Designing an antibody Fv against a DUF7336 domain-containing protein

The target is a DUF7336 domain-containing protein: MQKVYFLYHVLYEDTDDEVAKIIGIYSSYKNAELAMERTKNKPGFIDFPDGFQILEDVLNRDSWVEGFVTYTYPID

The starting Fv, with VH and VL each numbered sequentially: VH: EVQLEESGPELVKPGASVKISCKASGYTFTDYYYNWLRQKPGQGLEWIGWVDEEQSNYNEKFKDKATLTADTSSSIVYMHLSSLTSDDNAVYFCTRGLSIFGLDYWGEGTLLTVSS VL: DILMTQTPLSLPVSLGDQASISCRSSQSLVYVNNEYSLEWYLQKPGQSPTLLIYKASNRASGVPDRFSGSGSGTDFTLKISRVEAEDLGVYYCFQQSNFLGTFGAGTKLEVK

Predicted complex (target, then binder):
């Protein structure tokens, strides 16, 4: 099982105006953190230092193991 | 099994230098930062600095005293201490960590005695 | 540098008492994922320190649930619900949110 780490920068989280950027995908938490340090002072990012997130995921693992169902209701 | 094995006690004369080692095993060496700390007799913990395979950063107090290096091929981190005086008498710890996940494994400490 | 002020410096207790230790930082410890880069360590006599709490409130592996961490921003607290003899020693708070580590001065937990 191979872990990967996504570095995001998110503005206005949990609002209708939420904006998320994927900065990169890294092989370790440490590498994601170092990438965050390289990014902190770039234009835009320097004004929003609290927007950085590191999220762990698993390489080559399907996220949708069950599928999904939709419902359509008649509208008069 | 994660282990950090520090080199044994050191007895040195004033003005000498010493190099303390910390061998890491049981995990991927390059996934972590390595910290060095000092504890003088009866006193609290002082953070000296951290090191990884590419870079280091230091407490300003120790910039002229300590040099931290890492050897990925052997999985060993080193701390070189220079111009030793009795003020450097302490136990020196190595530990691994990631910045928000804490210092989860510690060496047993290396006692440094600078004798006159 | 971020200053870490720890109180009290000495905390005498009777076994079975609740203990509470405070740590205050000179600036916010919010870090990546909007979590707090604040840790608590216990050093028992003659031993290396061990990690108790990270991210202000997460217990490290093997740490009994009588230990709890709380706080936000600049104010953090470690609580021990019922002090046992094995809990005696010196407690330290620590931060490294700016890649420059800082320990508090320590709190000695001892039997009165």
């Amino acid at each position: 099982m191979q872990k990967v780490y996504f570095l995001y920068h998110v503005l206005y989280e949990d609002t209708d105006d939420e904006v998320a950027k994927i900065i990169g995908i890294y092989s370790s938490y440490k590498n994601a953190e170092l990438a965050m340090e390289r990014t902190k002072n770039k234009p835009g990012f320097i004004d929003f230092p609290d927007g950085f997130q590191i999220l762990e995921d698993v390489l080559n693992r399907d996220s949708w193991v069950e599928g999904f169902v939709t419902y359509t209701y008649p509208i008069d | 099994e994660v282990q950090l094995e520090e080199s044994g006690p050191e007895l040195v004369k004033p003005g000498a230098s010493v190099k303390i080692s910390c061998k890491a095993s049981g995990y991927t060496f390059t996934d972590y930062y390595y910290n060095w700390l000092r504890q003088k007799p009866g006193q609290g913990l002082e953070w000296i600095g951290w090191v990884d395979e590419e870079q280091s950063n230091y407490n300003e107090k120790f910039k002229d005293k300590a040099t931290l290096t890492a050897d990925t091929s052997s999985s060993i981190v080193y701390m070189h201490l220079s111009s030793l005086t009795s003020d450097d008498n302490a136990v020196y710890f190595c530990t691994r960590g990631l910045s928000i996940f804490g210092l989860d494994y510690w060496g047993e400490g290396t006692l440094l005695t600078v004798s006159s | 540098d971020i200053l870490m002020t720890q109180t009290p410096l000495s905390l005498p207790v009777s076994l079975g008492d609740q203990a509470s230790i405070s740590c205050r930082s000179s600036q916010s410890l919010v870090y990546v994922n909007n979590e707090y880069s604040l840790e608590w360590y216990l050093q028992k006599p003659g031993q290396s320190p061990t990690l108790l709490i990270y991210k202000a409130s997460n217990r490290a592996s093997g740490v009994p649930d009588r230990f709890s961490g709380s706080g936000s921003g600049t104010d953090f607290t470690l609580k021990i619900s019922r002090v046992e003899a094995e809990d005696l020693g010196v407690y330290y708070c620590f931060q490294q949110s700016n890649f420059l580590g800082t320990f508090g001065a320590g709190t000695k937990l001892e039997v009165k």

All structures and outcomes here come from computational prediction, and none has been tested experimentally.

Step 1. VH I100 rests against target Y29. With VH I100S, is predicted binding tightened or loosened?

Prediction: Tightened, by the look of it. Serine keeps the Y29 contact and hydrogen bonds to target Y29 and E33. A small hydroxyl probably suits this partly polar spot better than a hydrocarbon branch. This variant becomes the current lead.

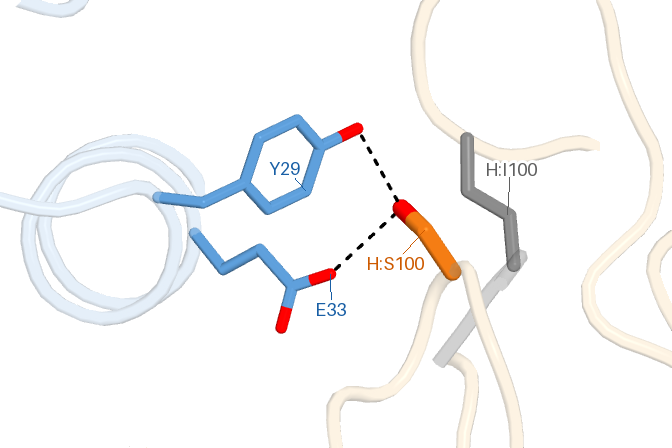
VH I100S beside target Y29 and E33, with the old side chain gray, the new one orange and target residues blue. Throughout, dashed lines are the polar contacts of just the one model drawn; the discussion ignores those that don't recur across predictions.

Step 2. VL Y31 lies against target E33 and M36, and VL N34 hydrogen bonds to the backbone of target D50. What is the modelled effect of VL Y31D with VL N34G on binding?

Prediction: Negative, and strongly so. The aspartate only grazes target M36, and the glycine only grazes F52. Lost ring packing, a lost hydrogen bond and an acid near target E33 could each contribute, outweighing a new bond from VL N98 to target K40.

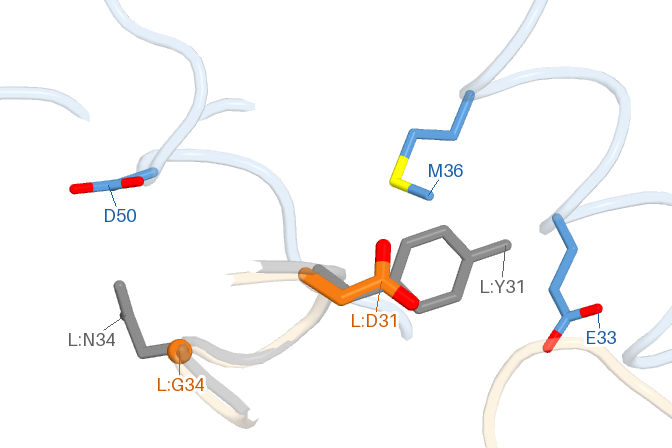
VL Y31D and N34G with target E33, M36 and D50.

Step 3. VH F101 contacts target Y29, while VL N33 hydrogen bonds to the backbone of target F52 and I54. Is the variant with VH F101E and VL N33Y expected to bind worse?

Prediction: Yes, far worse. The model cannot place it reliably on the target. Replacing a packing ring with a charge may be responsible, as may putting a bulky ring where a small amide meets the target backbone.

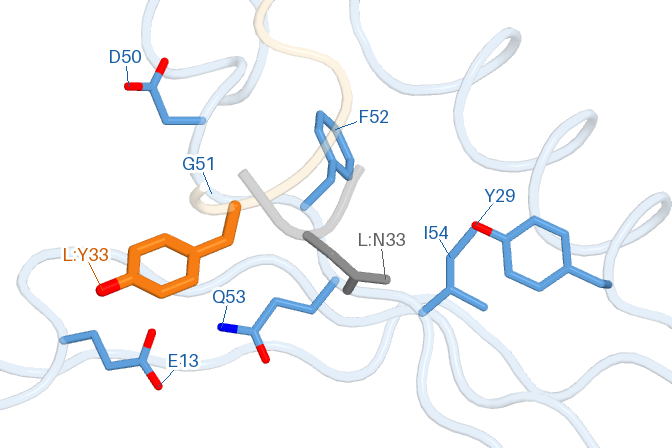
VL N33Y with target residues including Y29, F52, Q53 and I54.

Step 4. VH Y33 leans on target K30, and VL V30 just brushes target P49 and D50. Do VH Y33L and VL V30L make the modelled binder stickier?

Prediction: Yes, stickier. VH L33 keeps the K30 contact, and VL L30 now reaches far enough to nestle against target D50. Either leucine could be improving the fit, and both pass into the current lead.

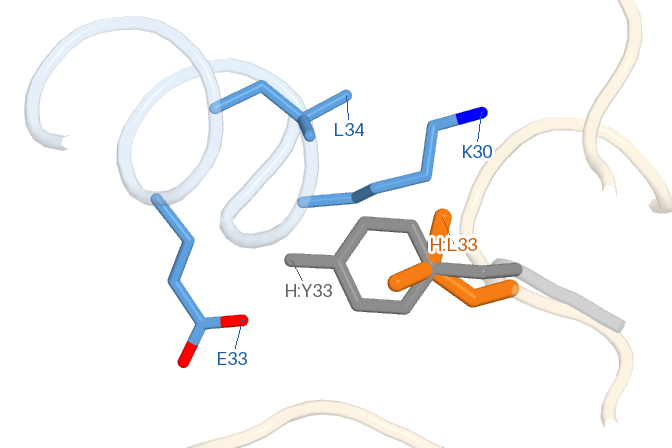
VH Y33L with target K30, E33 and L34.

Step 5. VH Y32 hardly meets target K30, and the backbone of VH S99 hydrogen bonds to target E33. With VH Y32F and VH S99Y, is predicted binding tightened or loosened?

Prediction: Loosened, it appears. Both contacts persist, the new tyrosine reaches target E37, and VL N98 bonds to target K40. These contacts do not explain the loss, and the current lead stays.

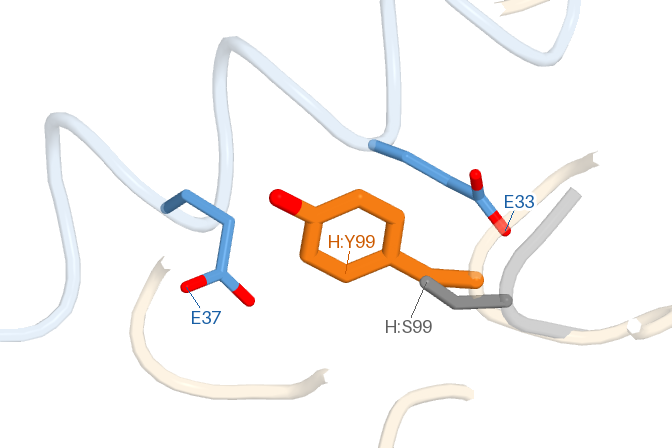
VH S99Y with target E33 and E37.

Step 6. VH E53 forms a salt bridge with target K30. What is the computed effect of VH E53Y on binding?

Prediction: Negative. Tyrosine only skims target K30 and N31. The likely cost is the lost charge pairing, which a neutral ring cannot replace.

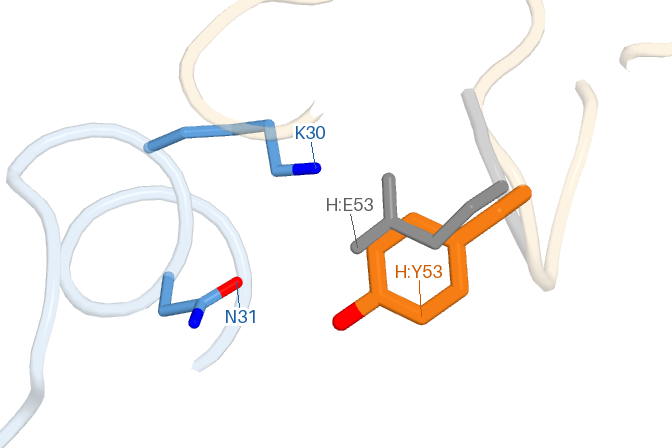
VH E53Y with target K30 and N31.

Step 7. VH L33 sits against target K30, and VL L30 against target D50. Is the variant with VH L33E and VL L30F expected to bind worse?

Prediction: Yes, much worse. Both positions keep their partners, but the glutamate lies close to target E33, and VL F99 loses its contact with that residue. Repulsion between the acids is a plausible cause, though the new phenylalanine may share the blame.

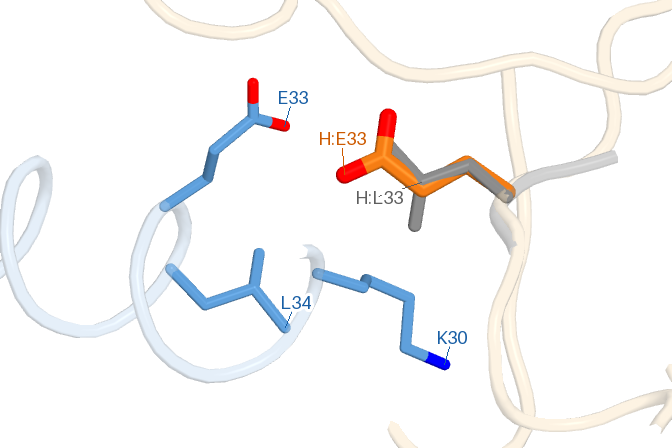
VH L33E with target K30, E33 and L34.

Step 8. VL N33 touches target Q53 and hydrogen bonds to the backbone of target F52 and I54. Does VL N33M make the modelled binder stickier?

Prediction: No, far less sticky. Methionine lies across target M36, F52, Q53 and I54, and its backbone bonds to target P49 instead. The interface shifts: VL Y31 and V32 reach target K40, while VH S100 loses its bond to target Y29 and VL L30 leaves D50. The asparagine's bonds probably hold this loop in register, which nonpolar packing cannot do.

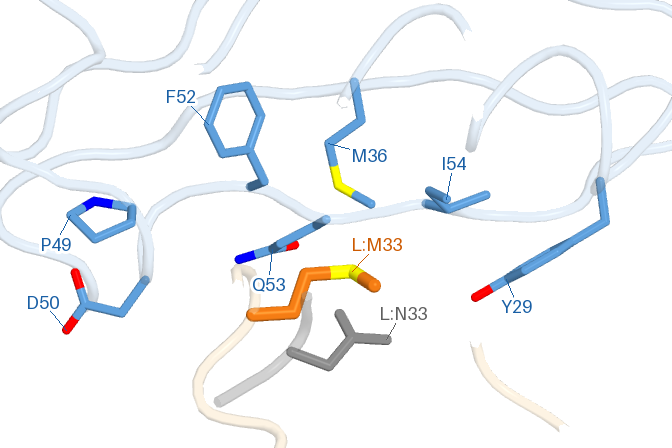
VL N33M, with the old binder laid onto the new pose, near target M36, P49, F52, Q53 and I54.

Step 9. VH D52 lies against target K30 and forms a salt bridge with it, and VH F101 contacts target Y29. With VH D52Y and VH F101W, is predicted binding tightened or loosened?

Prediction: Loosened, by the look of it. The Fv adopts a different pose, with the tyrosine along target I22 to I25 and the tryptophan by target Y8, V10, E18 and A20. Losing the salt bridge or adding bulk may have unsettled the original fit.

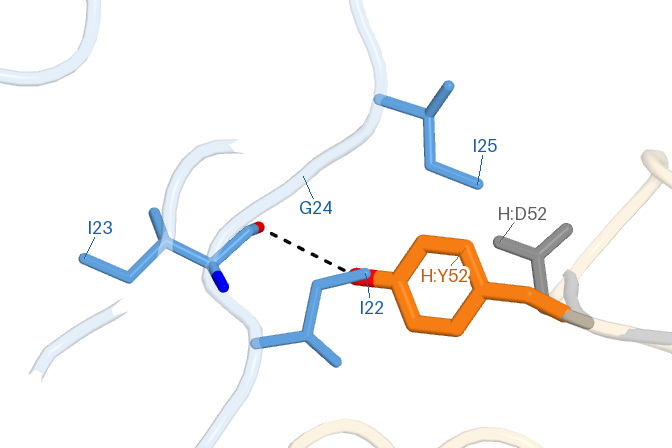
VH D52Y, with the old binder laid onto the new pose, beside target I22, I23, G24 and I25.

Step 10. VL N58, in CDR-L2, has no lasting contact with the target. What is the modelled effect of VL N58D on binding?

Prediction: Neutral. The aspartate also stays clear of the target, presumably too distant for its charge to matter. The mutation is not kept.

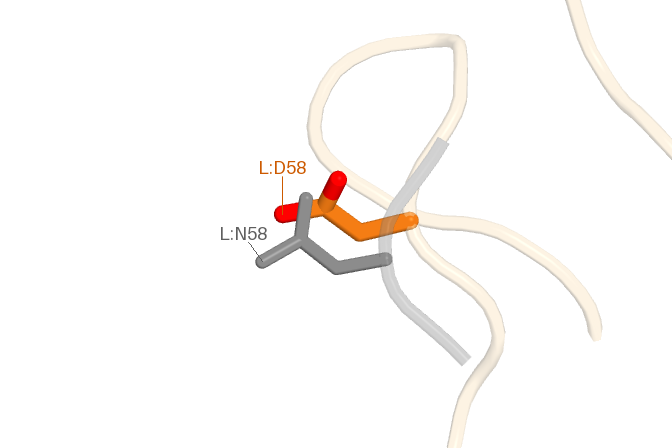
VL N58D, with no target residue close enough to be drawn.

Step 11. VH S99 bonds through its backbone to target E33, while VL Q96 makes no consistent target contact. Is the variant with VH S99P and VL Q96N expected to bind worse?

Prediction: No, better. Proline only brushes target E33, and VL N96 stays off the target. VL N33 gains a hydrogen bond to target Y29 as VH S100 loses one, and VH D52 packs less against target K30. Proline may stiffen CDR-H3 in a useful shape, but neither mutation is tested alone. Both join the current lead.

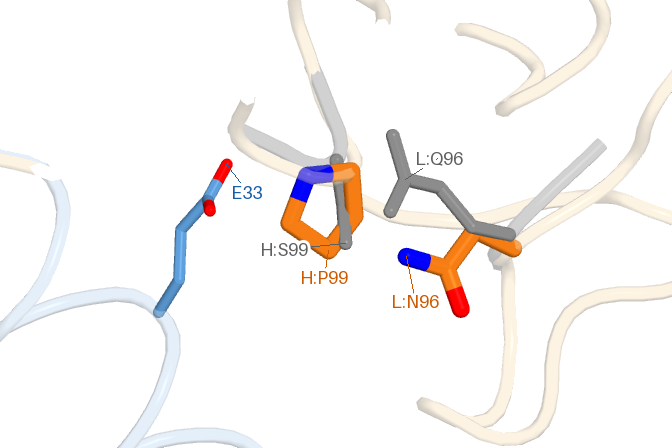
VH S99P and VL Q96N with target E33.

Step 12. VH D31 lightly touches target S28 and K30. Does VH D31K make the modelled binder stickier?

Prediction: No, much less sticky. The lysine only grazes target K30, though VH P99 moves closer to target E33. Reversing the charge beside K30 probably turns attraction into repulsion, so even a light contact can matter.

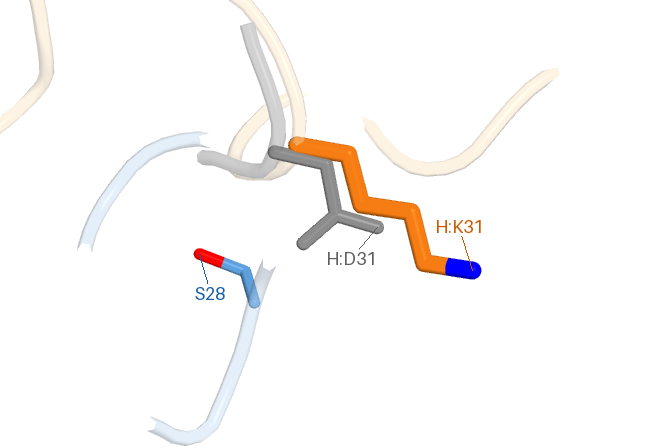
VH D31K with target S28.

Step 13. VH L33 rests on target K30, and VL V32 fits against target M36, F52, Q53 and I54. With VH L33R and VL V32S, is predicted binding tightened or loosened?

Prediction: Greatly loosened, it seems. No dependable pose emerges. Arginine may repel target K30, and serine offers little to a largely hydrophobic patch; either could be enough.

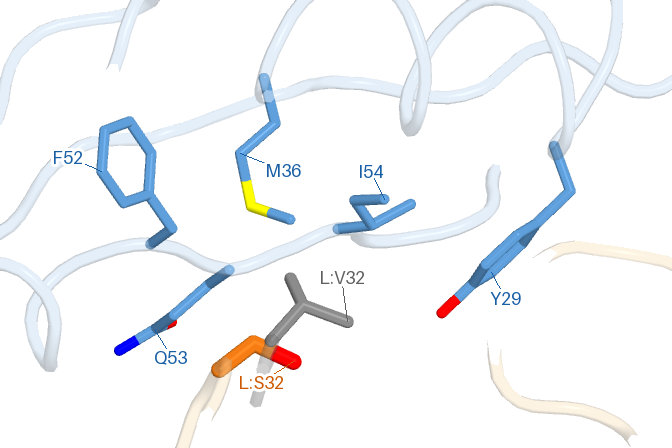
VL V32S, laid onto the earlier design's pose, with target Y29, M36, F52, Q53 and I54.

Step 14. VH P99 just reaches target E33, and VL V32 occupies the target patch of M36, F52, Q53 and I54. What is the computed effect of VH P99W with VL V32I on binding?

Prediction: Strongly negative. Tryptophan lies against target E33 and L34 and restores the backbone bond to E33, while isoleucine keeps valine's partners. VL N98 bonds to target K40, but VL L30 loses target D50. The contacts hardly explain so large a drop, though extra bulk at either position may strain the fit.

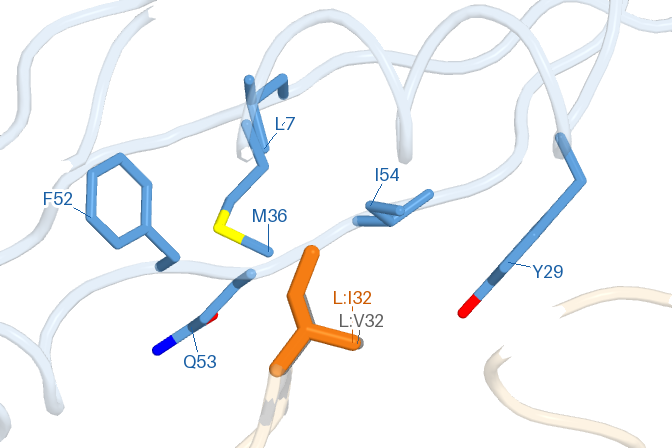
VL V32I with target residues including M36, F52, Q53 and I54.

Step 15. VH D52 pairs its charge with target K30. Is the VH D52Q variant expected to bind worse?

Prediction: Yes, far worse. This mutation alone leaves the model without a trustworthy pose. Glutamine is longer and uncharged, suggesting that the short acid helps anchor the Fv at target K30.

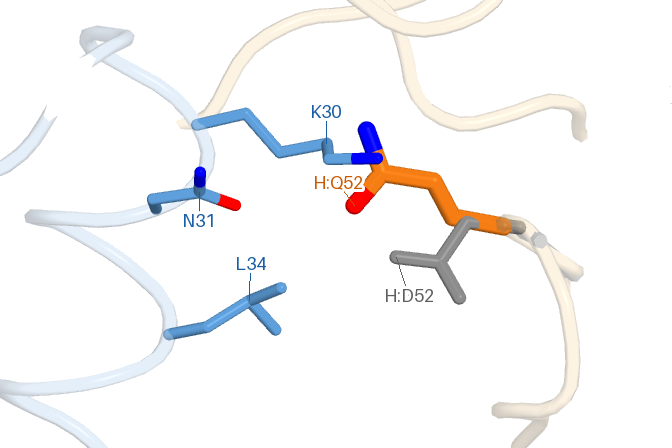
VH D52Q, laid onto the earlier design's pose, with target K30, N31 and L34.

Step 16. VH D104 has no stable target contact, and VL V32 sits against target M36, F52, Q53 and I54. Do VH D104N and VL V32F make the modelled binder stickier?

Prediction: No, less sticky. VH N104 remains off the target, and phenylalanine meets the same patch. However, VL L30 loses target D50, and VL N33 loses its bonds to target Y29 and I54. The ring may displace its loop neighbors, although an indirect effect of VH D104N remains possible.

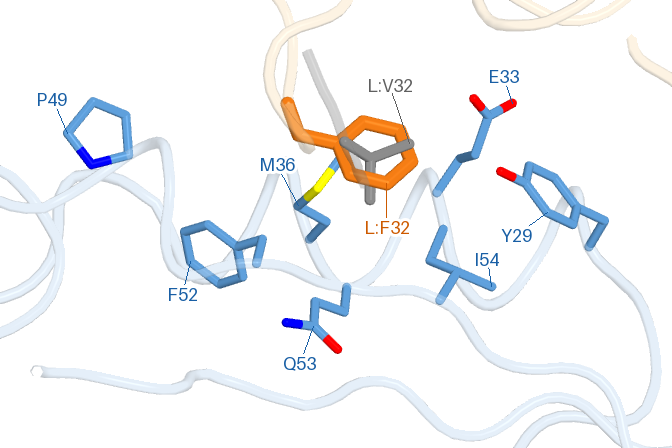
VL V32F with target residues including Y29, M36, F52, Q53 and I54.

The best design is the current lead from step 11, carrying VH Y33L, S99P and I100S with VL V30L and Q96N. It has a confidently modelled interface and is predicted to bind far better than the starting Fv.

Its sequence is: VH: EVQLEESGPELVKPGASVKISCKASGYTFTDYLYNWLRQKPGQGLEWIGWVDEEQSNYNEKFKDKATLTADTSSSIVYMHLSSLTSDDNAVYFCTRGLPSFGLDYWGEGTLLTVSS VL: DILMTQTPLSLPVSLGDQASISCRSSQSLLYVNNEYSLEWYLQKPGQSPTLLIYKASNRASGVPDRFSGSGSGTDFTLKISRVEAEDLGVYYCFQNSNFLGTFGAGTKLEVK

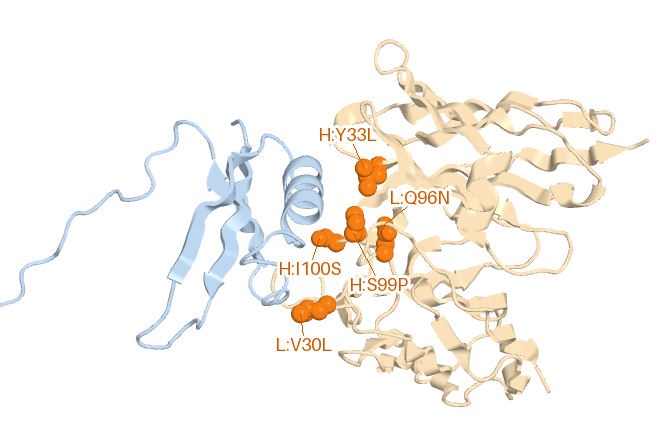
The final complex, with the target pale blue, the binder pale orange and side chains that differ from the start as orange spheres.

On the target's helical face, the predictions favor acids around K30: VH D52 and E53 for salt bridges, and VH D31 nearby. VH 33, which lies close to both target K30 and E33, appears to suit an uncharged residue such as leucine. Small, polar VH S100 bonds to target E33, with proline preceding it in the best design. VH L98 and F101 cover target Y29, while VL Y31 and F99 lay their rings along the helix around target E33.

At the neighboring target strand, the predictions favor asparagine at VL 33 for hydrogen bonds to the backbone of F52 and I54. Compact, hydrophobic VL V32 fills the patch by target M36, and VL L30 reaches target D50.

They argue against removing or reversing the charges near target K30 and against replacing VL N33 with a bulkier residue. More tentatively, since these mutations come in pairs, they disfavor a charge at VH 33, a large ring at VH 99, and a larger or polar residue at VL 32. Added contacts alone are a poor guide to predicted binding on this target.